Engineer: The target is the ribonuclease P protein component from Candidatus Absconditabacteria.

Target sequence: MLKKRYKLTGKDINFLFKKQNIVHGKYFSFFWFYQYPNRKYNQFAFQVPLKLSKKATTRNFIKRQLFEYIKKKQYEKKTFNGGYYKVFIVFNKKTIAFLKENVESEQKKLIKEQILDFFAFSFNNLNKFLGKR

Starting minibinder: SLEIELDSTLSETQKFIFQMLLFLIELVREEGPGVSRKKREDIVNDQTERIEDKKVKNLIYKLFMALAPQVEGKSRDERVRIVHEAVVKNYPQ

The two are predicted to dock like this:
């Protein structure tokens, strides 16, 4: 599991919303800002919407899969053109629609496969944008 | 986006300071005309309280308190130019 220090706080998320630096990926949108000076790591947070599932256990399962993917890829330690960032990740409306059948039928293996595929694809958009900075 | 048009030759720290100053100035503008010095102090202290680098934190405070009244009433392009010049001058690479 990704350690707490690599996760954003509520204050971070509010700041990112106000700042409105956004990269629109196909399945996710990324609110971003430069990391504090001297902090040599990225920080992440996800919003898993109630529209996707009203069951907290399902939303927590999805969030866990996404954080475990970040940890597996070591994205908390990755530089983007020598820099580190704060990134808040939000599901696009169509992503909710694509996942809904598997979520409603509680097909955990299919949910995991689908969400990680969508995230990996969309993260490439973020990586490309931040790498050019 | 504004970040895409920023001077890509700035260091990471210069970019952080630059973008924080622009954000703080926008917060003051949202308060409307005639914002008091005390209110500006409250805004910058609240938004920078978690910055760990004391030199960066103090510089943001100093530049914001000087620049916010200076850029009042100026166009967005002019405000960006003034802030950019201040960052390069006061935090050189």
């Amino acid at each position: 599991m990704l350690k707490k220090r690599y996760k954003l706080t509520g204050k971070d998320i509010n700041f990112l919303f106000k700042k409105q630096n956004i990269v629109h990926g196909k399945y996710f949108s990324f609110f971003w800002f430069y990391q504090y000076p001297n902090r040599k790591y990225n920080q992440f947070a996800f919003q898993v919407p109630l529209k996707l599932s009203k069951k907290a256990t399902t939303r927590n399962f999805i969030k866990r899969q996404l954080f475990e993917y970040i940890k597996k890829k070591q994205y908390e330690k990755k530089t983007f053109n020598g820099g580190y960032y704060k990134v808040f990740i939000v599901f696009n409306k169509k992503t909710i629609a694509f996942l809904k059948e598997n979520v409603e039928s509680e097909q955990k293996k299919l949910i995991k496969e689908q969400i990680l595929d969508f995230f990996a694809f969309s993260f490439n958009n973020l990586n490309k944008f931040l790498g050019k900075r | 986006s504004l970040e895409i048009e920023l001077d890509s030759t700035l260091s990471e720290t210069q970019k952080f300071i630059f973008q924080m100053l622009l954000f703080l100035i926008e917060l003051v503008r949202e308060e409307g005309p005639g914002v008091s010095r005390k209110k500006r102090e409250d805004i910058v202290n609240d938004q920078t309280e978690r910055i760990e680098d004391k030199k960066v934190k103090n510089l943001i405070y100093k530049l914001f308190m000087a620049l916010a009244p200076q850029v009042e009433g100026k166009s967005r392009d002019e405000r960006v130019r003034i802030v950019h010049e201040a960052v390069v001058k006061n935090y050189p690479q």

Analyst: Every structure and outcome here is computed, and none has been checked by experiment.

Engineer: The first mutant is K15E+Q19V, in the binder's second helix. K15 rests on target Y34, while Q19 hydrogen-bonds to target K19 and lies against F33 and Y34. How does it fare?

Analyst: It comes out far behind in the prediction, with no reliable placement on the target. Valine cannot make glutamine's side-chain hydrogen bond, and glutamate reverses lysine's charge. Either could be responsible.

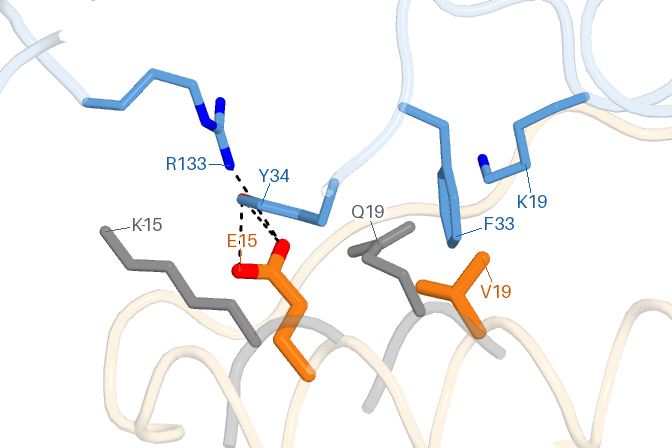
Binder K15E+Q19V near target K19, F33, Y34 and R133, with old side chains gray, new ones orange and target residues blue. In every panel, a dashed line is a polar contact in that particular model; only those that persist from model to model count as bonds in the text.

Engineer: What about E3P+R50W? Binder E3, in the first helix, has no lasting target contact. R50, in a loop, touches target K11, hydrogen-bonds to Y36 and forms a salt bridge with D12.

Analyst: Predicted affinity falls sharply, and no convincing complex emerges. Tryptophan may be too bulky for that loop position, or proline may disturb the helix. The pair doesn't separate these explanations.

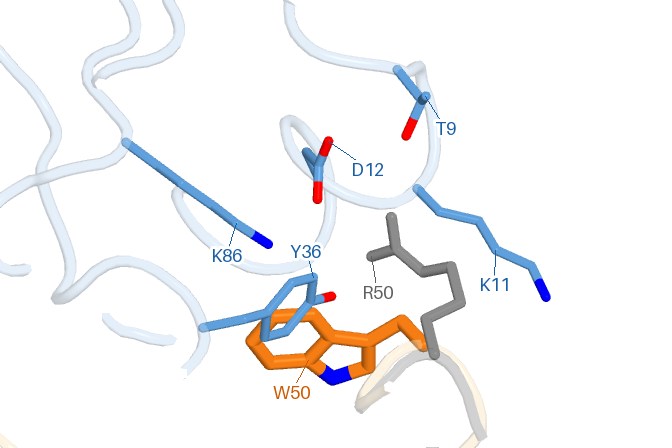
Binder R50W overlaid on the baseline pose, near target K11, D12 and Y36.

Engineer: Binder Q47, in the third helix, only grazes target F15. What does Q47->L do?

Analyst: It is predicted to destabilize the complex, leaving the binder's position uncertain. Such a faint contact doesn't explain the loss, though glutamine's polarity may matter here.

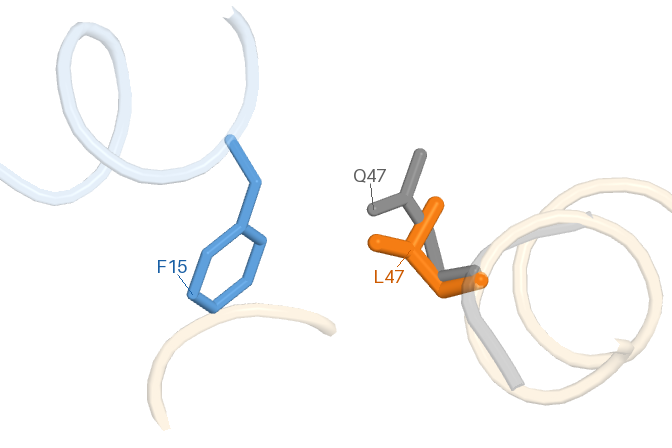
Binder Q47->L overlaid on the baseline pose, beside target F15.

Engineer: Binder F16, in the second helix, lies along the target stretch from F33 to P37. And F16->W?

Analyst: That mutant lands far behind in the prediction, without a dependable binding mode. Phenylalanine probably fits this surface closely, leaving little room for a larger ring system.

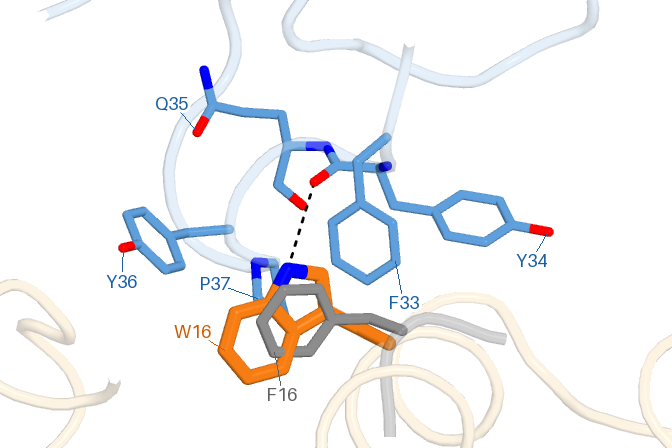
Binder F16->W beside target F33, Y34, Q35, Y36 and P37.

Engineer: How about E3->R, reversing the charge at a binder position with no regular partner on the target?

Analyst: Predicted affinity is essentially unchanged. R3 finds no partner either. Elsewhere, binder E12 gains a salt bridge with target R133, to no net benefit, so the starting design remains the baseline.

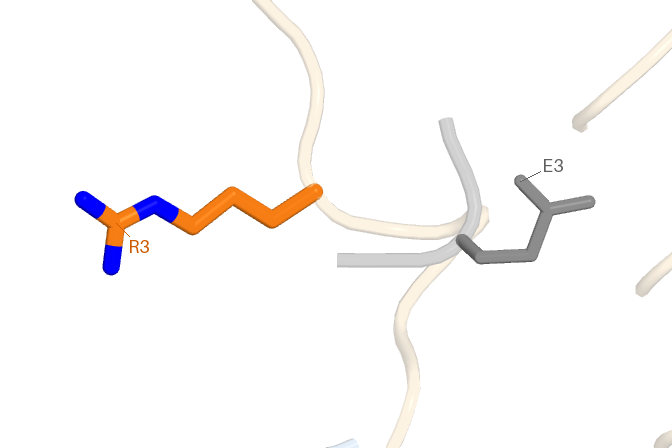
Binder E3->R, with the old binder overlaid on the new pose and no target residue close enough to draw.

Engineer: K15->M changes the binder lysine that rests on target Y34. What happens?

Analyst: It is predicted to destabilize the complex severely, and the binder has no well-defined placement. Methionine offers a similarly long, flexible chain, so lysine's charged tip probably matters, although the contact with Y34 doesn't show how.

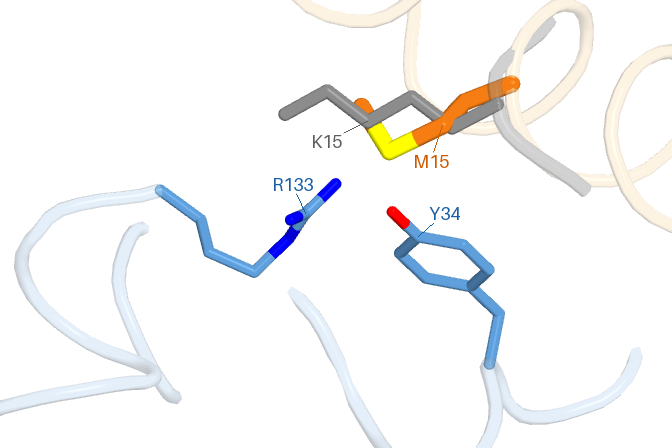
Binder K15->M near target Y34 and R133.

Engineer: And K15->E alone, at that same contact with target Y34?

Analyst: Predicted affinity drops steeply, again with no trustworthy arrangement. This mutation is therefore enough to produce a loss like the first mutant's, and the effect of Q19->V remains unknown.

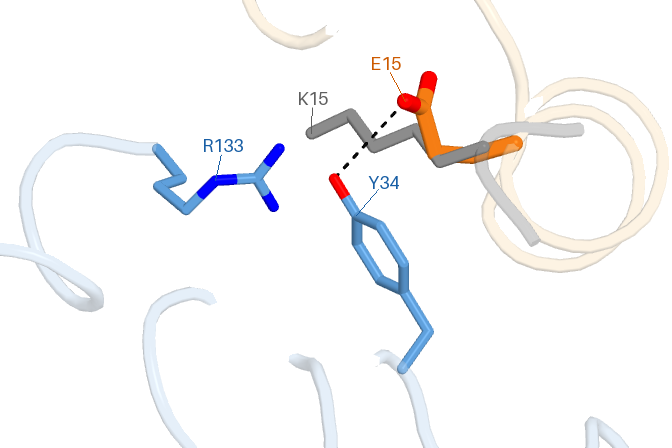
Binder K15->E near target Y34 and R133.

Engineer: Consider T13V+E49R. Binder T13, in the second helix, touches target P37, and E49, in the third, forms a salt bridge with target K11.

Analyst: The prediction puts it level with the baseline, which stays. V13 still touches P37, as suits a side chain shaped like threonine. R49 puts a positive charge near K11, so the salt bridge seems dispensable, unless valine offsets its loss.

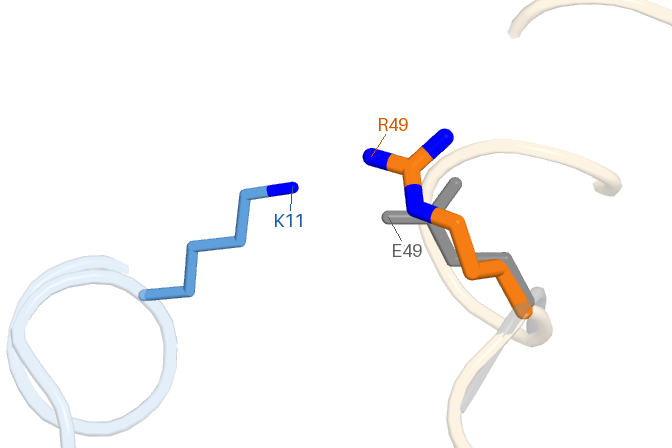
Binder E49->R beside target K11.

Engineer: What about Q47L+D53G? Binder Q47 brushes target F15, and D53, in a loop, brushes target N38.

Analyst: It comes out behind in the prediction, with an unresolved binding position. Q47->L already loses ground alone, and glycine doesn't rescue it. Whether glycine has a cost of its own is unclear.

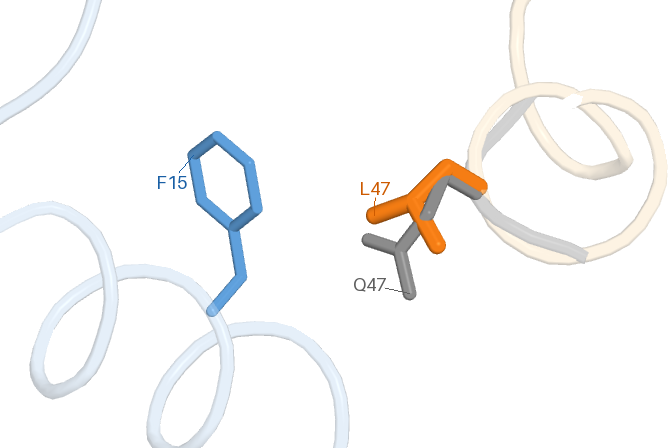
Binder Q47->L overlaid on the baseline pose, next to target F15.

Engineer: F16Y+F23I alters aromatic residues of the binder's second helix. F16 covers target F33 through P37, and F23 sits against target F15, K18 and K19.

Analyst: Predicted affinity falls a long way, and no credible complex forms. Tyrosine's hydroxyl may crowd a close fit, while isoleucine lacks the flat ring that lies against the target's phenylalanine and lysine chains. Neither can be singled out.

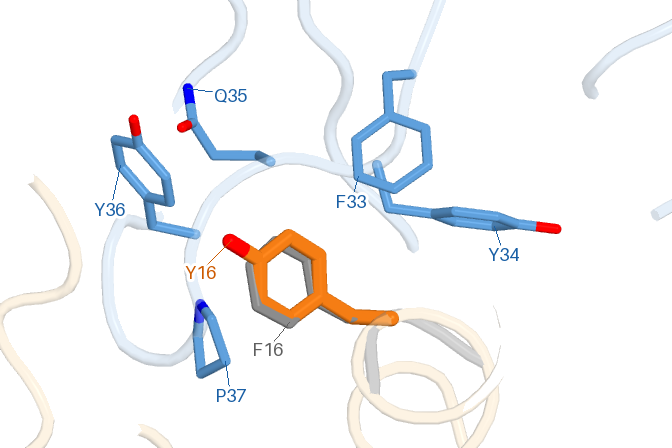
Binder F16->Y overlaid on the baseline pose, along target F33 through P37.

Engineer: How does E3I+D7E do? Both positions are in the binder's first helix, and neither holds a consistent target contact.

Analyst: It comes out ahead in the prediction and becomes the baseline. E7 hydrogen-bonds to target Y34 and forms a salt bridge with R133, while I3 stays out of contact. Binder D46 also gains a backbone hydrogen bond to target K11, and binder D53 settles against target N38. Glutamate's extra carbon plausibly provides the reach that aspartate lacks, but the mutations come together, so the credit isn't certain.

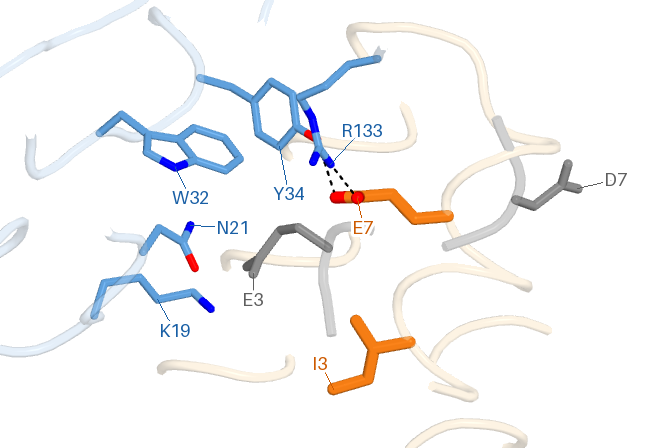
Binder E3I+D7E, with target K19, N21, W32, Y34 and R133.

Engineer: Binder Q47 still only skims target F15. What does Q47->T give?

Analyst: There is no real change in predicted affinity, and the baseline stays. T47 skims F15 just as lightly. Since threonine is tolerated and leucine is costly, this position may prefer a polar side chain.

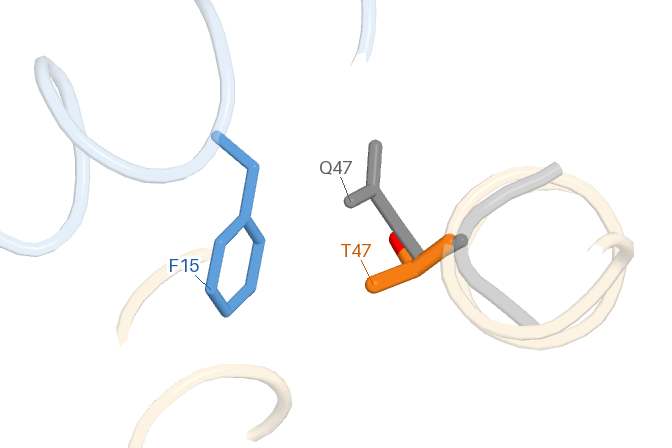
Binder Q47->T beside target F15.

Engineer: In the current baseline, binder R50 hydrogen-bonds to target T9 and leans on Y36. What about R50->E?

Analyst: Predicted affinity rises, and the mutation is carried forward. E50 keeps the contact with Y36, but loses the hydrogen bond and sits near the like charge of target D12. Those contacts don't explain the gain. A less bulky side chain may simply sit more comfortably here.

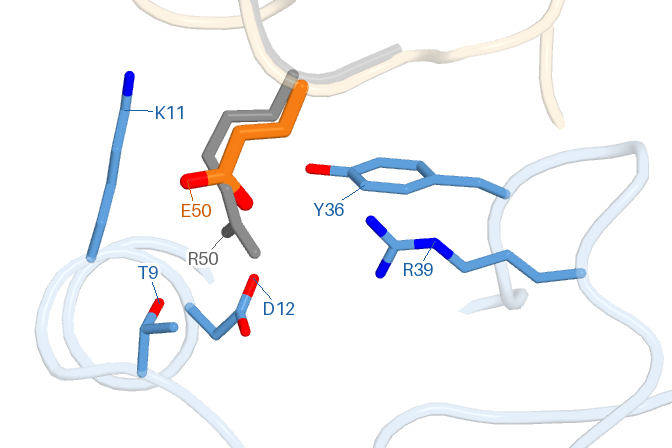
Binder R50->E among target T9, K11, D12, Y36 and R39.

Engineer: Now K15S+Q47M. Binder K15 lies on target Y34, and Q47 is at the fringe of target F15.

Analyst: This is predicted to destabilize the complex greatly. The binder adopts a different orientation, with S15 off the target and M47 against target F33, Y34 and Y36. Losing the lysine and making position 47 hydrophobic both echo earlier losses, so either may drive the shift.

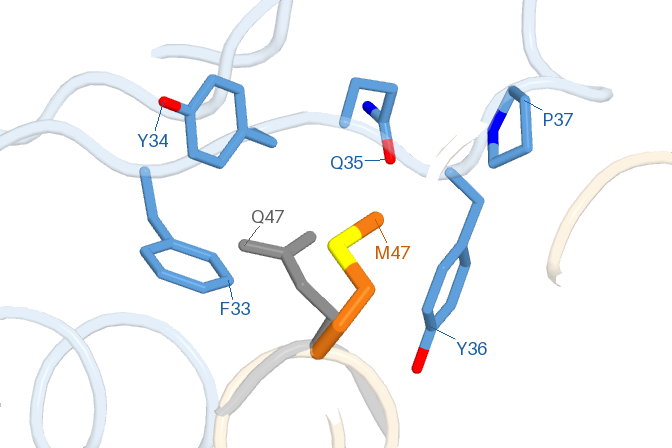
Binder Q47->M near target F33, Y34 and Y36, with the old binder overlaid on the new pose.

Engineer: Binder K62, in the fourth helix, makes no persistent contact with the target. Does K62->R matter?

Analyst: The prediction is about even, so the baseline holds. R62 also stays clear of the target, as one might expect when a positive residue replaces another outside the interface.

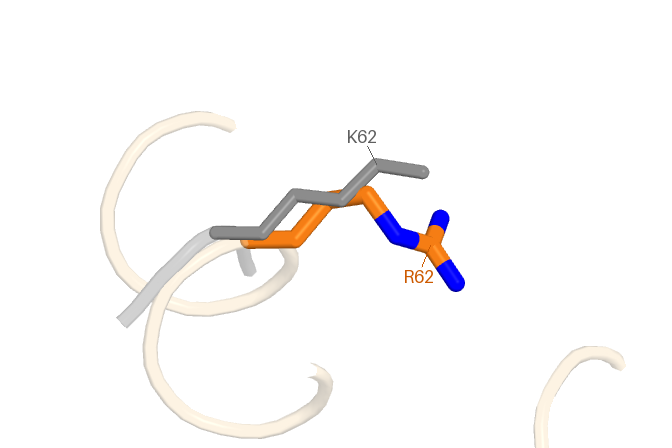
Binder K62->R, with no target residue near enough to draw.

Engineer: What of F16L+E52V? Binder F16 spans target F33 to P37, and E52, in the loop, forms a salt bridge with target R39.

Analyst: It trails far behind in the prediction, and its placement is unreliable. Leucine lacks phenylalanine's broad face, and valine cannot pair with arginine. Either could hurt, though every mutant that replaces F16 fares badly, which suggests a shape-specific fit.

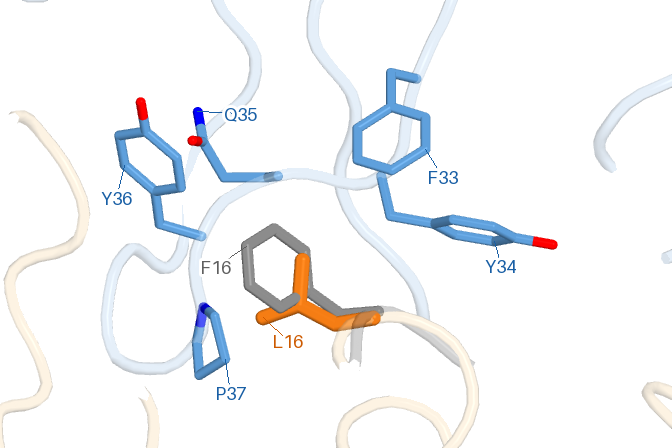
Binder F16->L overlaid on the baseline pose, along target F33 through P37.

Engineer: Binder E12, at the start of the second helix, now makes only glancing contact with target Y34, G83 and Y85. How does E12->M fare?

Analyst: It is predicted to stabilize the complex and becomes the baseline. M12 packs against Y34. A flexible nonpolar chain probably suits that ring better than a carboxylate, which prefers water or a charged partner.

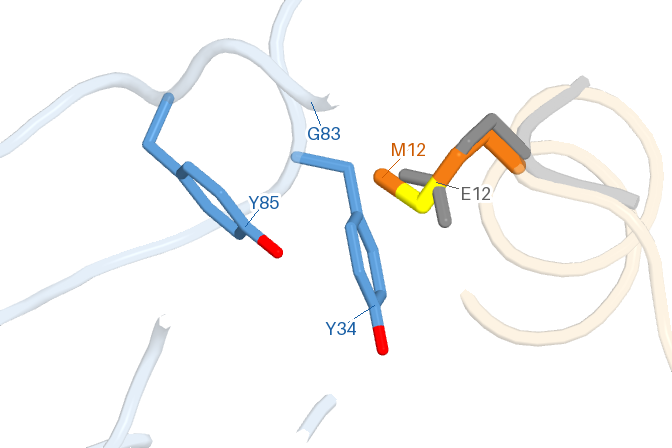
Binder E12->M near target Y34, G83 and Y85.

Engineer: Binder E50 touches target Y36 and lies close to the negative charge of target D12. What does E50->K do?

Analyst: Predicted affinity holds steady, and E50 stays. K50 keeps the Y36 contact and removes the like-charge pairing, without benefit. The sign of the charge seems unimportant, so the earlier gain may come from removing arginine's broad tip.

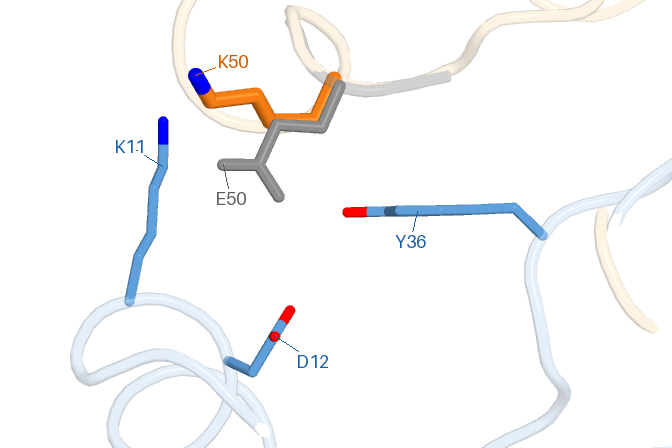
Binder E50->K near target K11, D12 and Y36.

Engineer: And E50F+D53E, both in that binder loop? E50 rests on target Y36, and D53 on target N38.

Analyst: The mutant falls far behind in the prediction. F50 contacts target K11, F15, Y36 and K86, with a backbone hydrogen bond to Y36, and E53 hydrogen-bonds to N38. Binder D46 gains a salt bridge with target K18, and binder E49 packs against K11.

However, binder F16 loses target P37, binder Q19 stops packing against target K19, and D46 loses its backbone hydrogen bond to K11. The new contacts may pull the second helix out of its seat, though neither mutation is isolated.

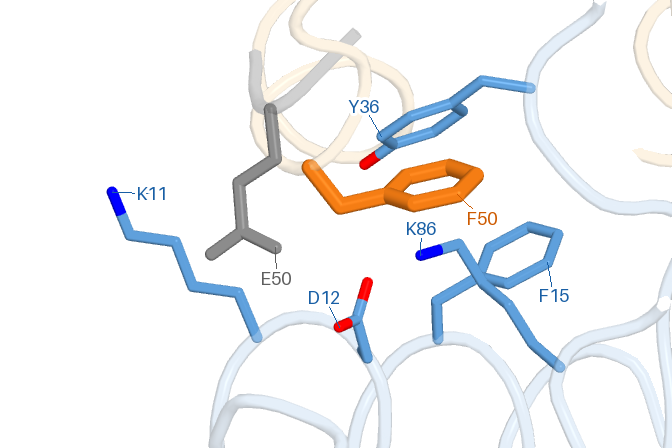
Binder E50->F near target K11, D12, F15, Y36 and K86, with the old binder overlaid on the new pose.

Engineer: Which design is best overall?

Analyst: The one carrying E3I+D7E+E12M+R50E. It comes out far ahead of the start in the prediction, with a confidently modelled interface.

Final sequence: SLIIELESTLSMTQKFIFQMLLFLIELVREEGPGVSRKKREDIVNDQTEEIEDKKVKNLIYKLFMALAPQVEGKSRDERVRIVHEAVVKNYPQ

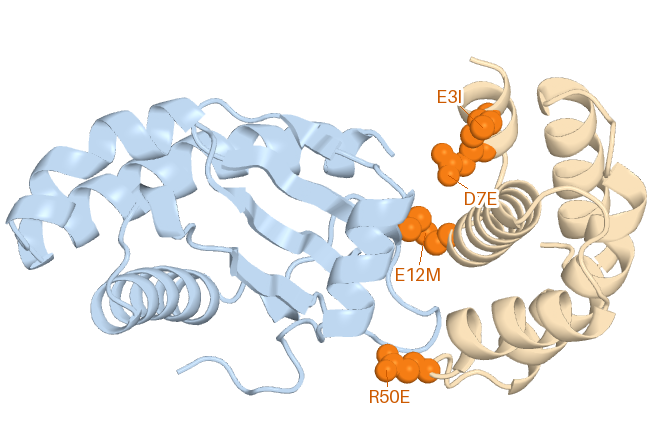
The final complex, with the target pale blue, the binder pale orange and the side chains that differ from the start as orange spheres.

Engineer: What does this target want from a binder?

Analyst: The predictions favor a helix laid along target F33 to P37 and across target F15, K18 and K19. On the binder, that means phenylalanine at 16 and lysine at 15, supported by the hydrogen bond from Q19 and nonpolar packing from M20 and F23, although those supporting residues are never changed alone. Target Y34 is a hub, favoring methionine at binder position 12 and apparently a glutamate at 7 that also reaches target R133.

Around this core, the modelled interface pairs binder acids with target bases: E30 with K18, D46 and E49 with K11, and E52 with R39, though E49 appears replaceable. Binder position 50 does best with glutamate or lysine against target Y36, and 47 with a polar residue. Positions 3 and 62 stay off the target and seem to allow some freedom.

The predictions argue against replacing binder K15 or F16, putting leucine at 47 and, less certainly, placing an aromatic ring at 50. They also disfavor gaining peripheral contacts at the expense of those made by the second helix.